# A minibinder against Fusobacterium DNA polymerase III subunit beta

The starting design is an 82-residue helical minibinder that lays its third helix against the beta subunit of Fusobacterium DNA polymerase III, the sliding clamp. All structures and binding effects described here are computed predictions, and none has been measured.

Target sequence: MKFSIEREKLISILSEYNNILRDNPIKPVIAGLKIVAKDNLVTFIGTNLEVELIKKIEAVVDVPGEIVIKHALLLEYIKLLDEQTIQFTLDKGFINVHQAEFSILDNESYPSINELEIKPLLKIEGSPFVQLLDKTKFAASQSTDNIQINCVRVVFKMDELNLVSTDSYRLLFLKEAIPCLENREISVPMETVNILCKLLKDYPNEITVGYQNDTLIITWNDSYFSSKTIALQYPDFKTILRISSFEKSMEFNVTELKSALKKVMTVAKTSLDAKFGAKFTFSGKTLVINAFSGKAKINQKVNMIKNGEDFKASLNCKFLAEYIDNLSKNVIISGTNSSSMFEVKEINNDNYIYILMPLAFRE

Starting binder: GEEVIKEIEKFDFEEFDKIKDKSAKLFKFLFLQSKIINALMKAIKNGPEEDIELLKKLLDELKKVEISEMKDFALRVYKELQ

Predicted complex (target, then binder):
Amino acid sequence: MKFSIEREKLISILSEYNNILRDNPIKPVIAGLKIVAKDNLVTFIGTNLEVELIKKIEAVVDVPGEIVIKHALLLEYIKLLDEQTIQFTLDKGFINVHQAEFSILDNESYPSINELEIKPLLKIEGSPFVQLLDKTKFAASQSTDNIQINCVRVVFKMDELNLVSTDSYRLLFLKEAIPCLENREISVPMETVNILCKLLKDYPNEITVGYQNDTLIITWNDSYFSSKTIALQYPDFKTILRISSFEKSMEFNVTELKSALKKVMTVAKTSLDAKFGAKFTFSGKTLVINAFSGKAKINQKVNMIKNGEDFKASLNCKFLAEYIDNLSKNVIISGTNSSSMFEVKEINNDNYIYILMPLAFRE
Amino acid sequence: GEEVIKEIEKFDFEEFDKIKDKSAKLFKFLFLQSKIINALMKAIKNGPEEDIELLKKLLDELKKVEISEMKDFALRVYKELQ
Repeated sequence: MKFSIEREKLISILSEYNNILRDNPIKPVIAGLKIVAKDNLVTFIGTNLEVELIKKIEAVVDVPGEIVIKHALLLEYIKLLDEQTIQFTLDKGFINVHQAEFSILDNESYPSINELEIKPLLKIEGSPFVQLLDKTKFAASQSTDNIQINCVRVVFKMDELNLVSTDSYRLLFLKEAIPCLENREISVPMETVNILCKLLKDYPNEITVGYQNDTLIITWNDSYFSSKTIALQYPDFKTILRISSFEKSMEFNVTELKSALKKVMTVAKTSLDAKFGAKFTFSGKTLVINAFSGKAKINQKVNMIKNGEDFKASLNCKFLAEYIDNLSKNVIISGTNSSSMFEVKEINNDNYIYILMPLAFRE
Repeated sequence: GEEVIKEIEKFDFEEFDKIKDKSAKLFKFLFLQSKIINALMKAIKNGPEEDIELLKKLLDELKKVEISEMKDFALRVYKELQ
């Protein structure tokens, strides 16, 4: 095996695998990156068994072959090189790269990875797409015990795109007027969401998002990404959104509410009753947020631009802050009583809606 | 079958019955329903053929169960799969 690749292109390609490849004590070979050189093409293949990334680049291939190597040390080394073209030569179980050599893994035990034919659902720029995932993912369950909600639910419709996440205590709904090519719902695992958000964060060009059976597929340029999906019944979020009605609405300046929640969380994070729990008292034109721990208590006041009727409830102030941190305009908090669901949204914005269940209320 | 029993055992039906607010009760009901549906579907796919017809019957019934009936349904499923 002998081939050459431009240094800057190689650095870019290898860097994309940083958040996919990891050590696996049962199948050590998948910690490595598979490299196939033939027909003046070099193909990079990486997987963690949940996702797969295949990248192809035109290159000079003097002798065809394939290897599996750990990419992290190679990446560090080539970043320090001055050469514009990086030469690879396989010799006696090592891949030689200029004045260094790297040991290879047993490529015969590397899983067979085949590119599936994509059935397209959506064509969109990469960075905008993962920004939608990023502002949605925080409300999803982080527990694999609840795998059906350890995901972002993506709903493709002919007239719009919806994203949903929930952990059974809160639910986040995002809607965009982005038409799709087919009606379909896909639960994208949280691990996959996190990988995509890093992989496509700054990718300005068009991607194709699609599927084949229960596999999510995303293609762009000379890249193929695939992920297993969660083919489980997702909670009926449409019914939750439809039945939501609220007797009281309160409006807040976003900057003032963000600042108040940060102050309250310094005390509430060690609350003896419920972690991040705080008592919210909506009275007159002032919200008072009370929290106490073994060593501290706080009575934080926040002005209300508009008030509904007076009432009290206990809420998780971290859950509230996570959503509000994504807002830039006035915040509407809507509720009915101390045991009913709350709605939080930005004023005049029905496209990004947060449902939050209250904590058990204590006087 | 074992996974269905585990999902039923995890749920506190006495706490559920105490919920007076309709929206809060529906919120918890929809999550419980989805978990039991998924456990039944997994048991149908991976379980012994002798149980498949019972499990399919339970799955079809679960789709029609109302909030007020959920405790009684879960208890029946628990007895039938023991």

Midway along the helix, binder Phe27 rests on target Ser168, Ile240 and Met357, and binder Phe31 on target Ile149, Thr166, Ser168 and Pro235. Binder Leu26, Leu30, Ser34, Ile37 and Asn38 follow the target segment from Leu232 to Ile243. At the start of the helix, binder Ser23 meets target Met341, while Asp21, in the preceding loop, hydrogen-bonds to target Ser340.

Each variant is built on and compared with the best design so far, called the reference. Mutations are always in the binder.

## 1. Phe31Leu

Leucine replaces the ring that lies against target Ile149, Thr166, Ser168 and Pro235. This mutation lowers predicted affinity, and the starting design remains the reference. The variant cannot be placed reliably, but leucine probably fills this space less well than a broad, flat ring.

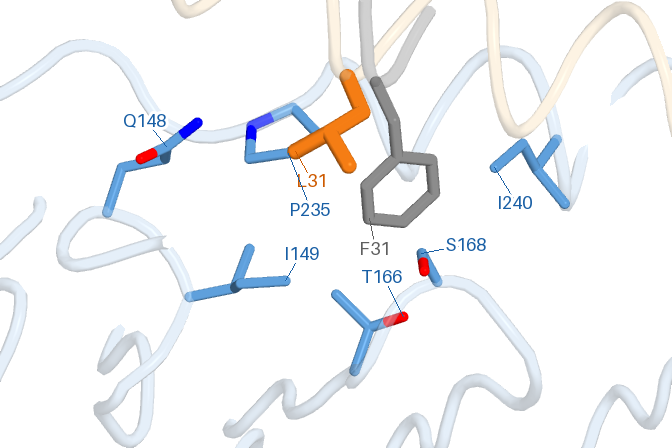
Phe31Leu near target Ile149, Thr166, Ser168 and Pro235, with the old side chain in gray, the new one in orange and target residues in blue. Dashes in these pictures mark polar contacts in a single prediction; the discussion ignores those that don't recur across predictions.

## 2. Ser34Thr

Binder Ser34 touches target Pro235, and threonine adds a methyl group to it. In the model, this seems to help binding a great deal, and the variant becomes the reference. Thr34 contacts target Gln233 and Tyr234 as well as Pro235. Elsewhere, binder Asp21 gains a hydrogen bond to target Asn337 and binder Phe27 reaches target Arg170, while binder Leu30 loses target Asp236. A side chain less polar than serine may suit the proline ring better.

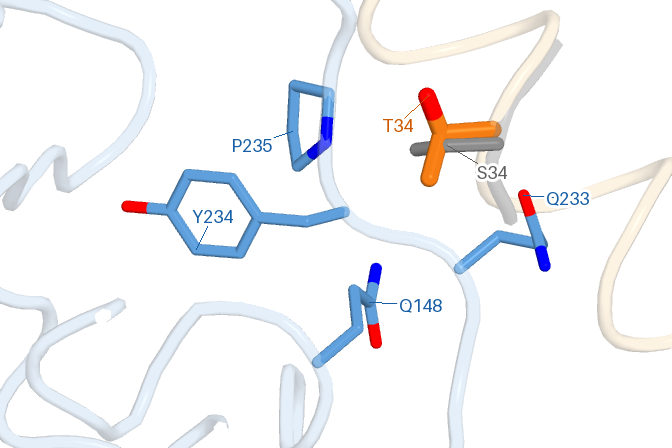
Ser34Thr beside target Gln233, Tyr234 and Pro235.

## 3. Asp21Tyr, Phe27Trp and Asn38Leu

Binder Asp21 hydrogen-bonds to target Asn337, and binder Asn38 to the backbone of target Gln233. Between them, Phe27 sits among target Ser168, Tyr169, Arg170, Ile240, Ile355 and Met357. Per the model, the three mutations together probably lower affinity sharply, and none is kept. No dependable pose emerges. Leucine cannot make asparagine's side-chain hydrogen bond, and tryptophan may crowd the pocket, but their effects cannot be separated.

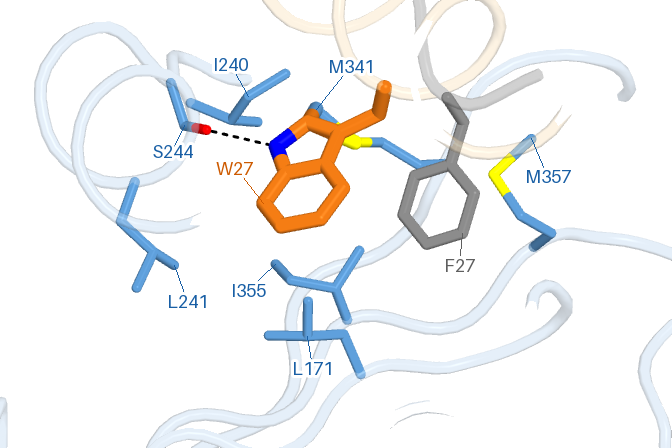
Phe27Trp among target Leu171, Ile240, Met341, Ile355 and Met357.

## 4. Phe27Asp

Here only the ring against target Ile240, Ile355 and Met357 changes, becoming a short carboxylate. The predicted effect on binding is to weaken it greatly, so Phe27 stays. The bound arrangement is uncertain, but the likely costs are lost nonpolar packing and a charge stripped of water in a largely hydrophobic pocket.

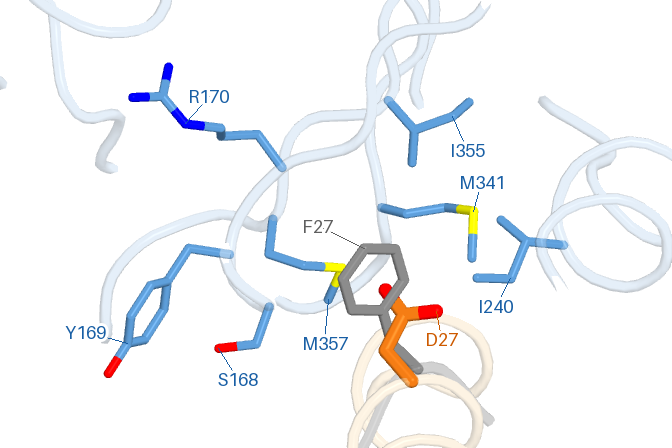
Phe27Asp, laid onto the reference pose, near target Ser168, Arg170, Ile240 and Met357.

## 5. Asn38Asp, Met41Glu and Tyr78Lys

Binder Asn38 lies against target Leu232 and bonds to the Gln233 backbone. Binder Met41 only grazes that glutamine, and binder Tyr78, on the fifth helix, has no consistent target contact. In the prediction, this variant performs far worse than the reference and is dropped, with no trustworthy pose to inspect. Aspartate lacks asparagine's hydrogen-bond donor, and the other new charges could disturb the binder's own packing, but no single cause is isolated.

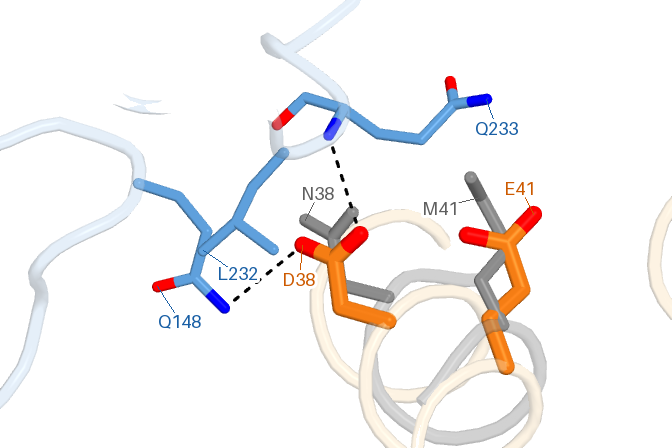
Asn38Asp and Met41Glu near target Gln148, Leu232 and Gln233.

## 6. Ala24Val

Binder Ala24 just brushes target Ser339 and Met357. Versus the reference, the valine variant is predicted to be about as good a binder, so the reference is unchanged. Val24 settles against target Ser340, Met341 and Met357, and binder Lys28 gains a hydrogen bond to the backbone of target Ser168. However, binder Asp21 and Ser23 lose their bonds to target Asn337 and Met341, so gains and losses may cancel.

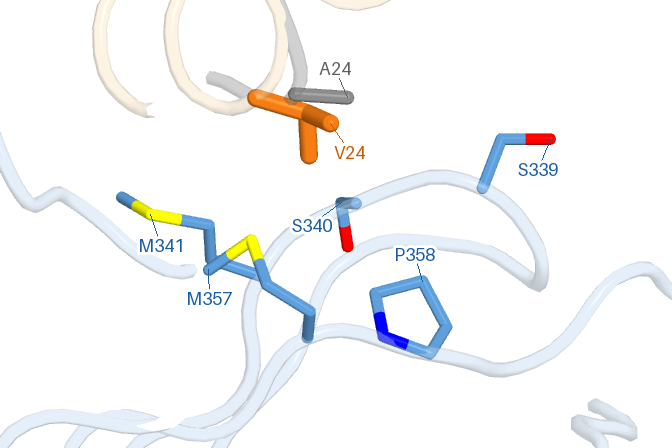
Ala24Val beside target Ser339, Ser340, Met341 and Met357.

## 7. Leu30Val

Binder Leu30 leans on Thr239 and Ile240 in a target helix. Shortening it to valine raises predicted affinity, and this variant becomes the reference. Val30 keeps target Ile240 and trades Thr239 for Pro235 and Asp236, although binder Lys35 loses a hydrogen bond to target Asn146. A compact, branched side chain may fit better where the target's loop enters its helix.

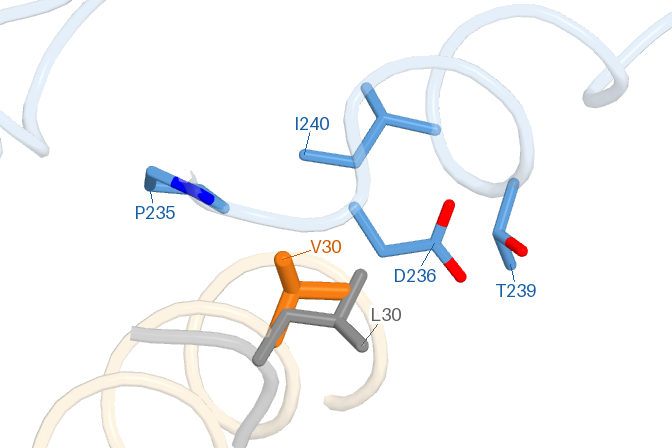
Leu30Val against target Pro235, Asp236, Thr239 and Ile240.

## 8. Ser23Glu, Ala24Val and Phe29Leu

Binder Ser23 hydrogen-bonds to the backbone of target Met341. Binder Ala24 lightly touches target Ser339, Met341 and Met357, and binder Phe29 makes no lasting target contact. The combination seems to help computed binding, and all three mutations are carried forward.

Glu23 lies against target Ser244 and Ser245, bonding to both the backbone and side chain of the latter. Val24 meets target Ser340 and Met357, and Leu29 stays off the interface. Binder Asp21 loses its bond to target Asn337, and binder Phe27 loses target Tyr169 and Arg170. Since Ala24Val was neutral in an earlier reference, the new Ser245 bonds are a plausible explanation, though this variant cannot assign the credit.

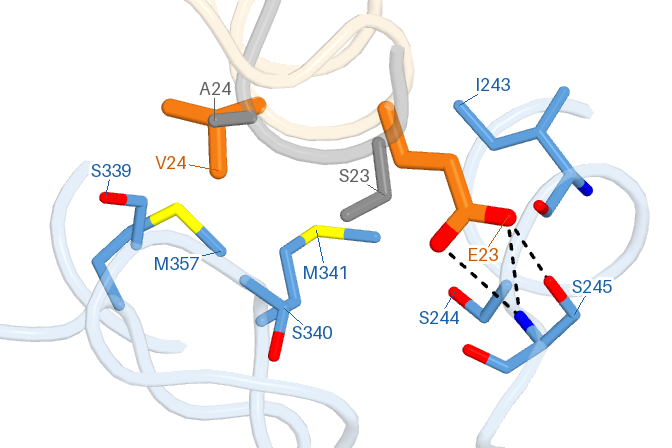
Ser23Glu and Ala24Val near target Ser244, Ser245, Ser340, Met341 and Met357.

## 9. Ile37Glu

Binder Ile37 rests on target Gln233. Per the model, glutamate here probably does not alter affinity appreciably, and Ile37 is retained. Glu37 touches the same glutamine, which binder Met41 now also contacts. This position may be exposed enough to accept a charge.

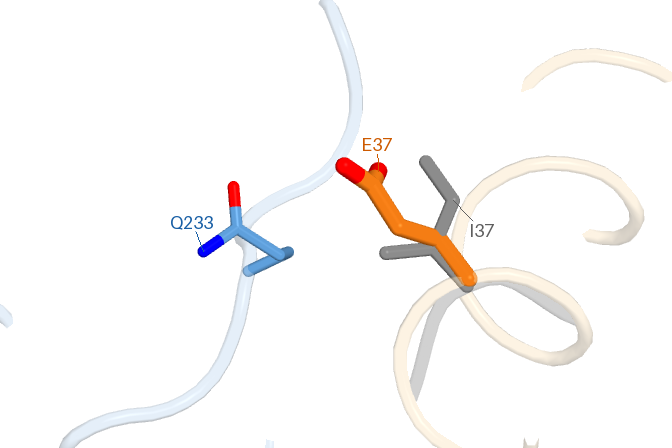
Ile37Glu beside target Gln233.

## 10. Glu23Ile

A branched hydrocarbon replaces the glutamate that hydrogen-bonds to target Ser245. The mutation is expected to weaken binding and is not kept. Ile23 contacts target Ser244 and Met341, but its side chain cannot hydrogen-bond, and the packing apparently does not make up for that.

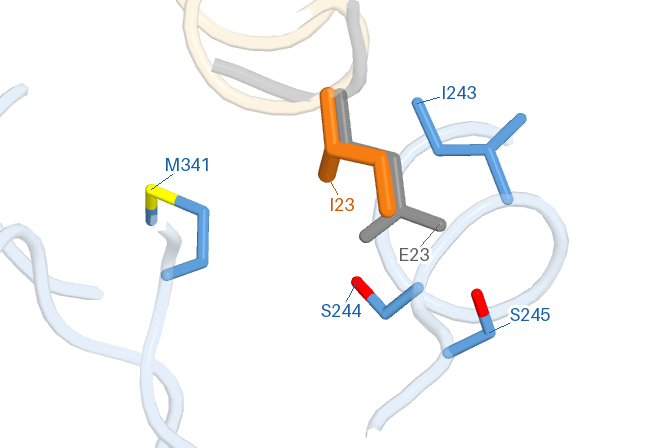
Glu23Ile near target Ser244, Ser245 and Met341.

## 11. Phe27Leu, Val30Ala and Phe31Ile

Three binder side chains around target Ile240 shrink together. Phe27 also touches target Ser168, Met341 and Met357; Val30 touches target Pro235 and Asp236; and Phe31 touches target Thr166, Ser168 and Pro235. Against the target, the modelled variant performs far worse than the reference and is discarded. Its placement is unresolved. The loss of so much central nonpolar bulk is the likely cause, though each mutation's share is unknown.

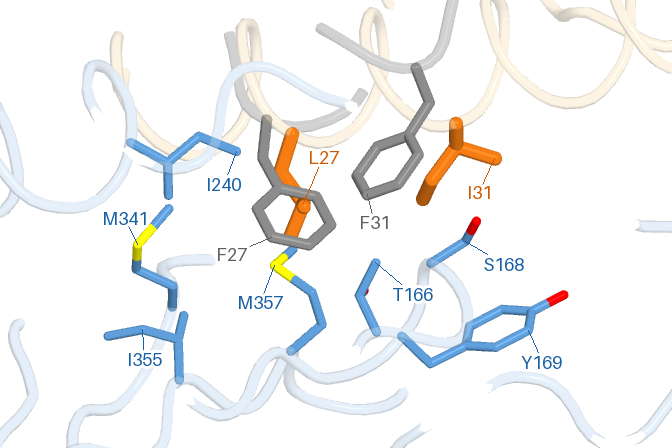
Phe27Leu and Phe31Ile near target Thr166, Ser168, Ile240 and Met357.

## 12. Glu23Lys

This mutation reverses the charge beside target Ser244 and Ser245. Versus the reference, the variant is predicted to be a roughly equal binder, so Glu23 stays. Lys23 hydrogen-bonds to target Ser245 and the backbone of Ile243. Taken with the isoleucine result, this suggests that reach and hydrogen bonding matter more here than the sign of the charge.

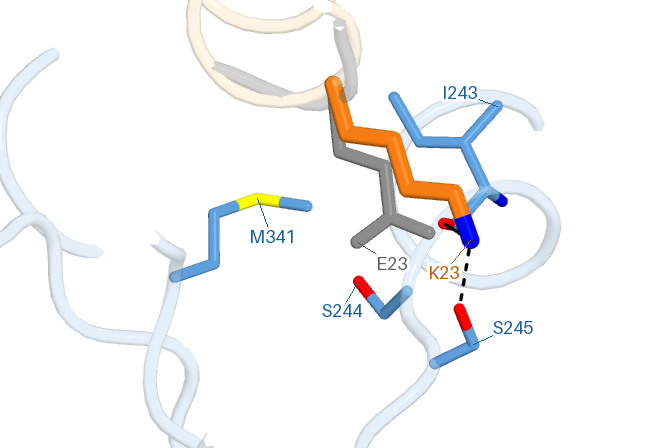
Glu23Lys beside target Ile243, Ser244 and Ser245.

## 13. Phe27Val

Binder Phe27 spans target Ser168, Ile240, Met341 and Met357. Valine in its place lowers predicted affinity steeply, and the reference stands. Val27 keeps the nonpolar partners and adds target Ile243, but no longer reaches target Ser168. Binder Glu23 also loses its packing against target Ser244 and Ser245. Being hydrophobic seems insufficient here without the ring's size and shape.

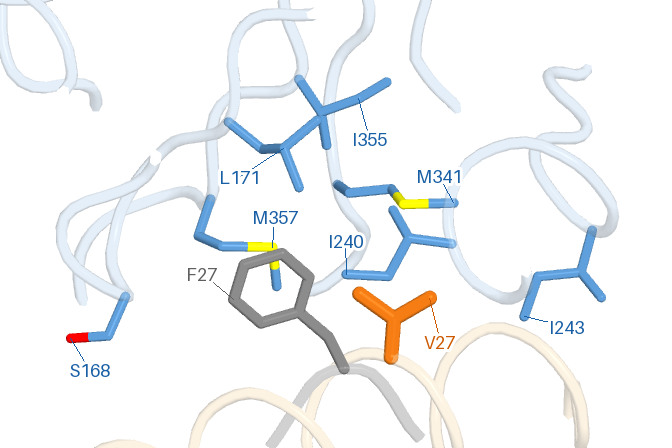
Phe27Val among target Ser168, Ile240, Ile243, Met341 and Met357.

## 14. Thr34Ala

Binder Thr34 lies along target Gln233, Tyr234 and Pro235. Trimming it to alanine seems hardly to matter for predicted binding, and Thr34 is kept. Ala34 touches only target Pro235, while binder Val30 picks up target Thr239. Threonine's wider contacts therefore do not readily explain its large advantage over serine. Alanine may share the benefit of lower polarity or compensate by stabilizing the helix, and the reference has also changed since that comparison.

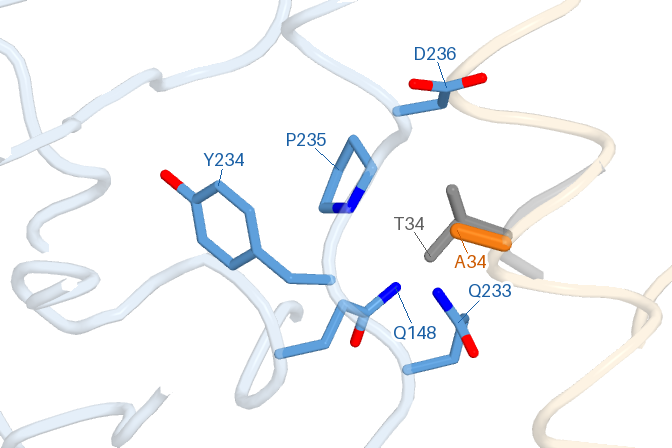
Thr34Ala beside target Gln233, Tyr234 and Pro235.

## The final design

The best design is variant 8, which carries Ser23Glu, Ala24Val, Phe29Leu, Leu30Val and Ser34Thr. It is predicted to bind far better than the starting design, with a confidently modelled interface.

Final binder: GEEVIKEIEKFDFEEFDKIKDKEVKLFKLVFLQTKIINALMKAIKNGPEEDIELLKKLLDELKKVEISEMKDFALRVYKELQ

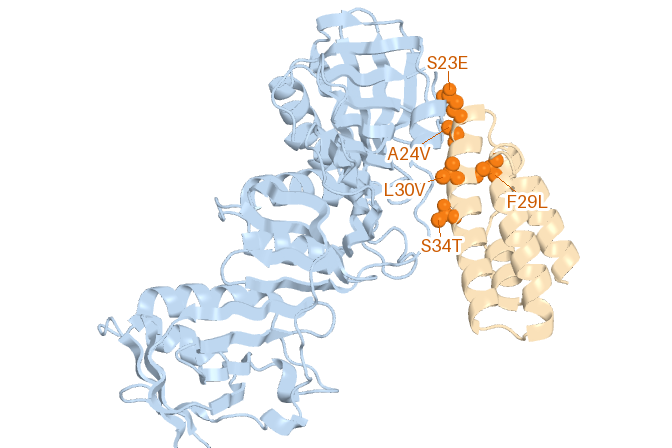
The final complex, with the target in pale blue, the binder in pale orange and side chains that differ from the start as orange spheres.

## What this target wants from a binder

The predictions favor a helix with phenylalanines at binder positions 27 and 31, covering the patch around target Ser168, Pro235, Ile240 and Met357. Beside them, valine is preferred to leucine at position 30. Threonine is strongly preferred to serine at 34, although alanine does about as well in the final design. Position 23 favors a long polar side chain, of either charge, that can hydrogen-bond to target Ser245. Binder positions 24 and 37 are more tolerant, accepting alanine or valine and isoleucine or glutamate, respectively.

Keeping binder Asp21 and Asn38 is prudent, though they are replaced only within poorly ranked combinations. The predictions argue most clearly against isoleucine at 23, a smaller side chain at 31 and, above all, a small or acidic replacement for the ring at 27.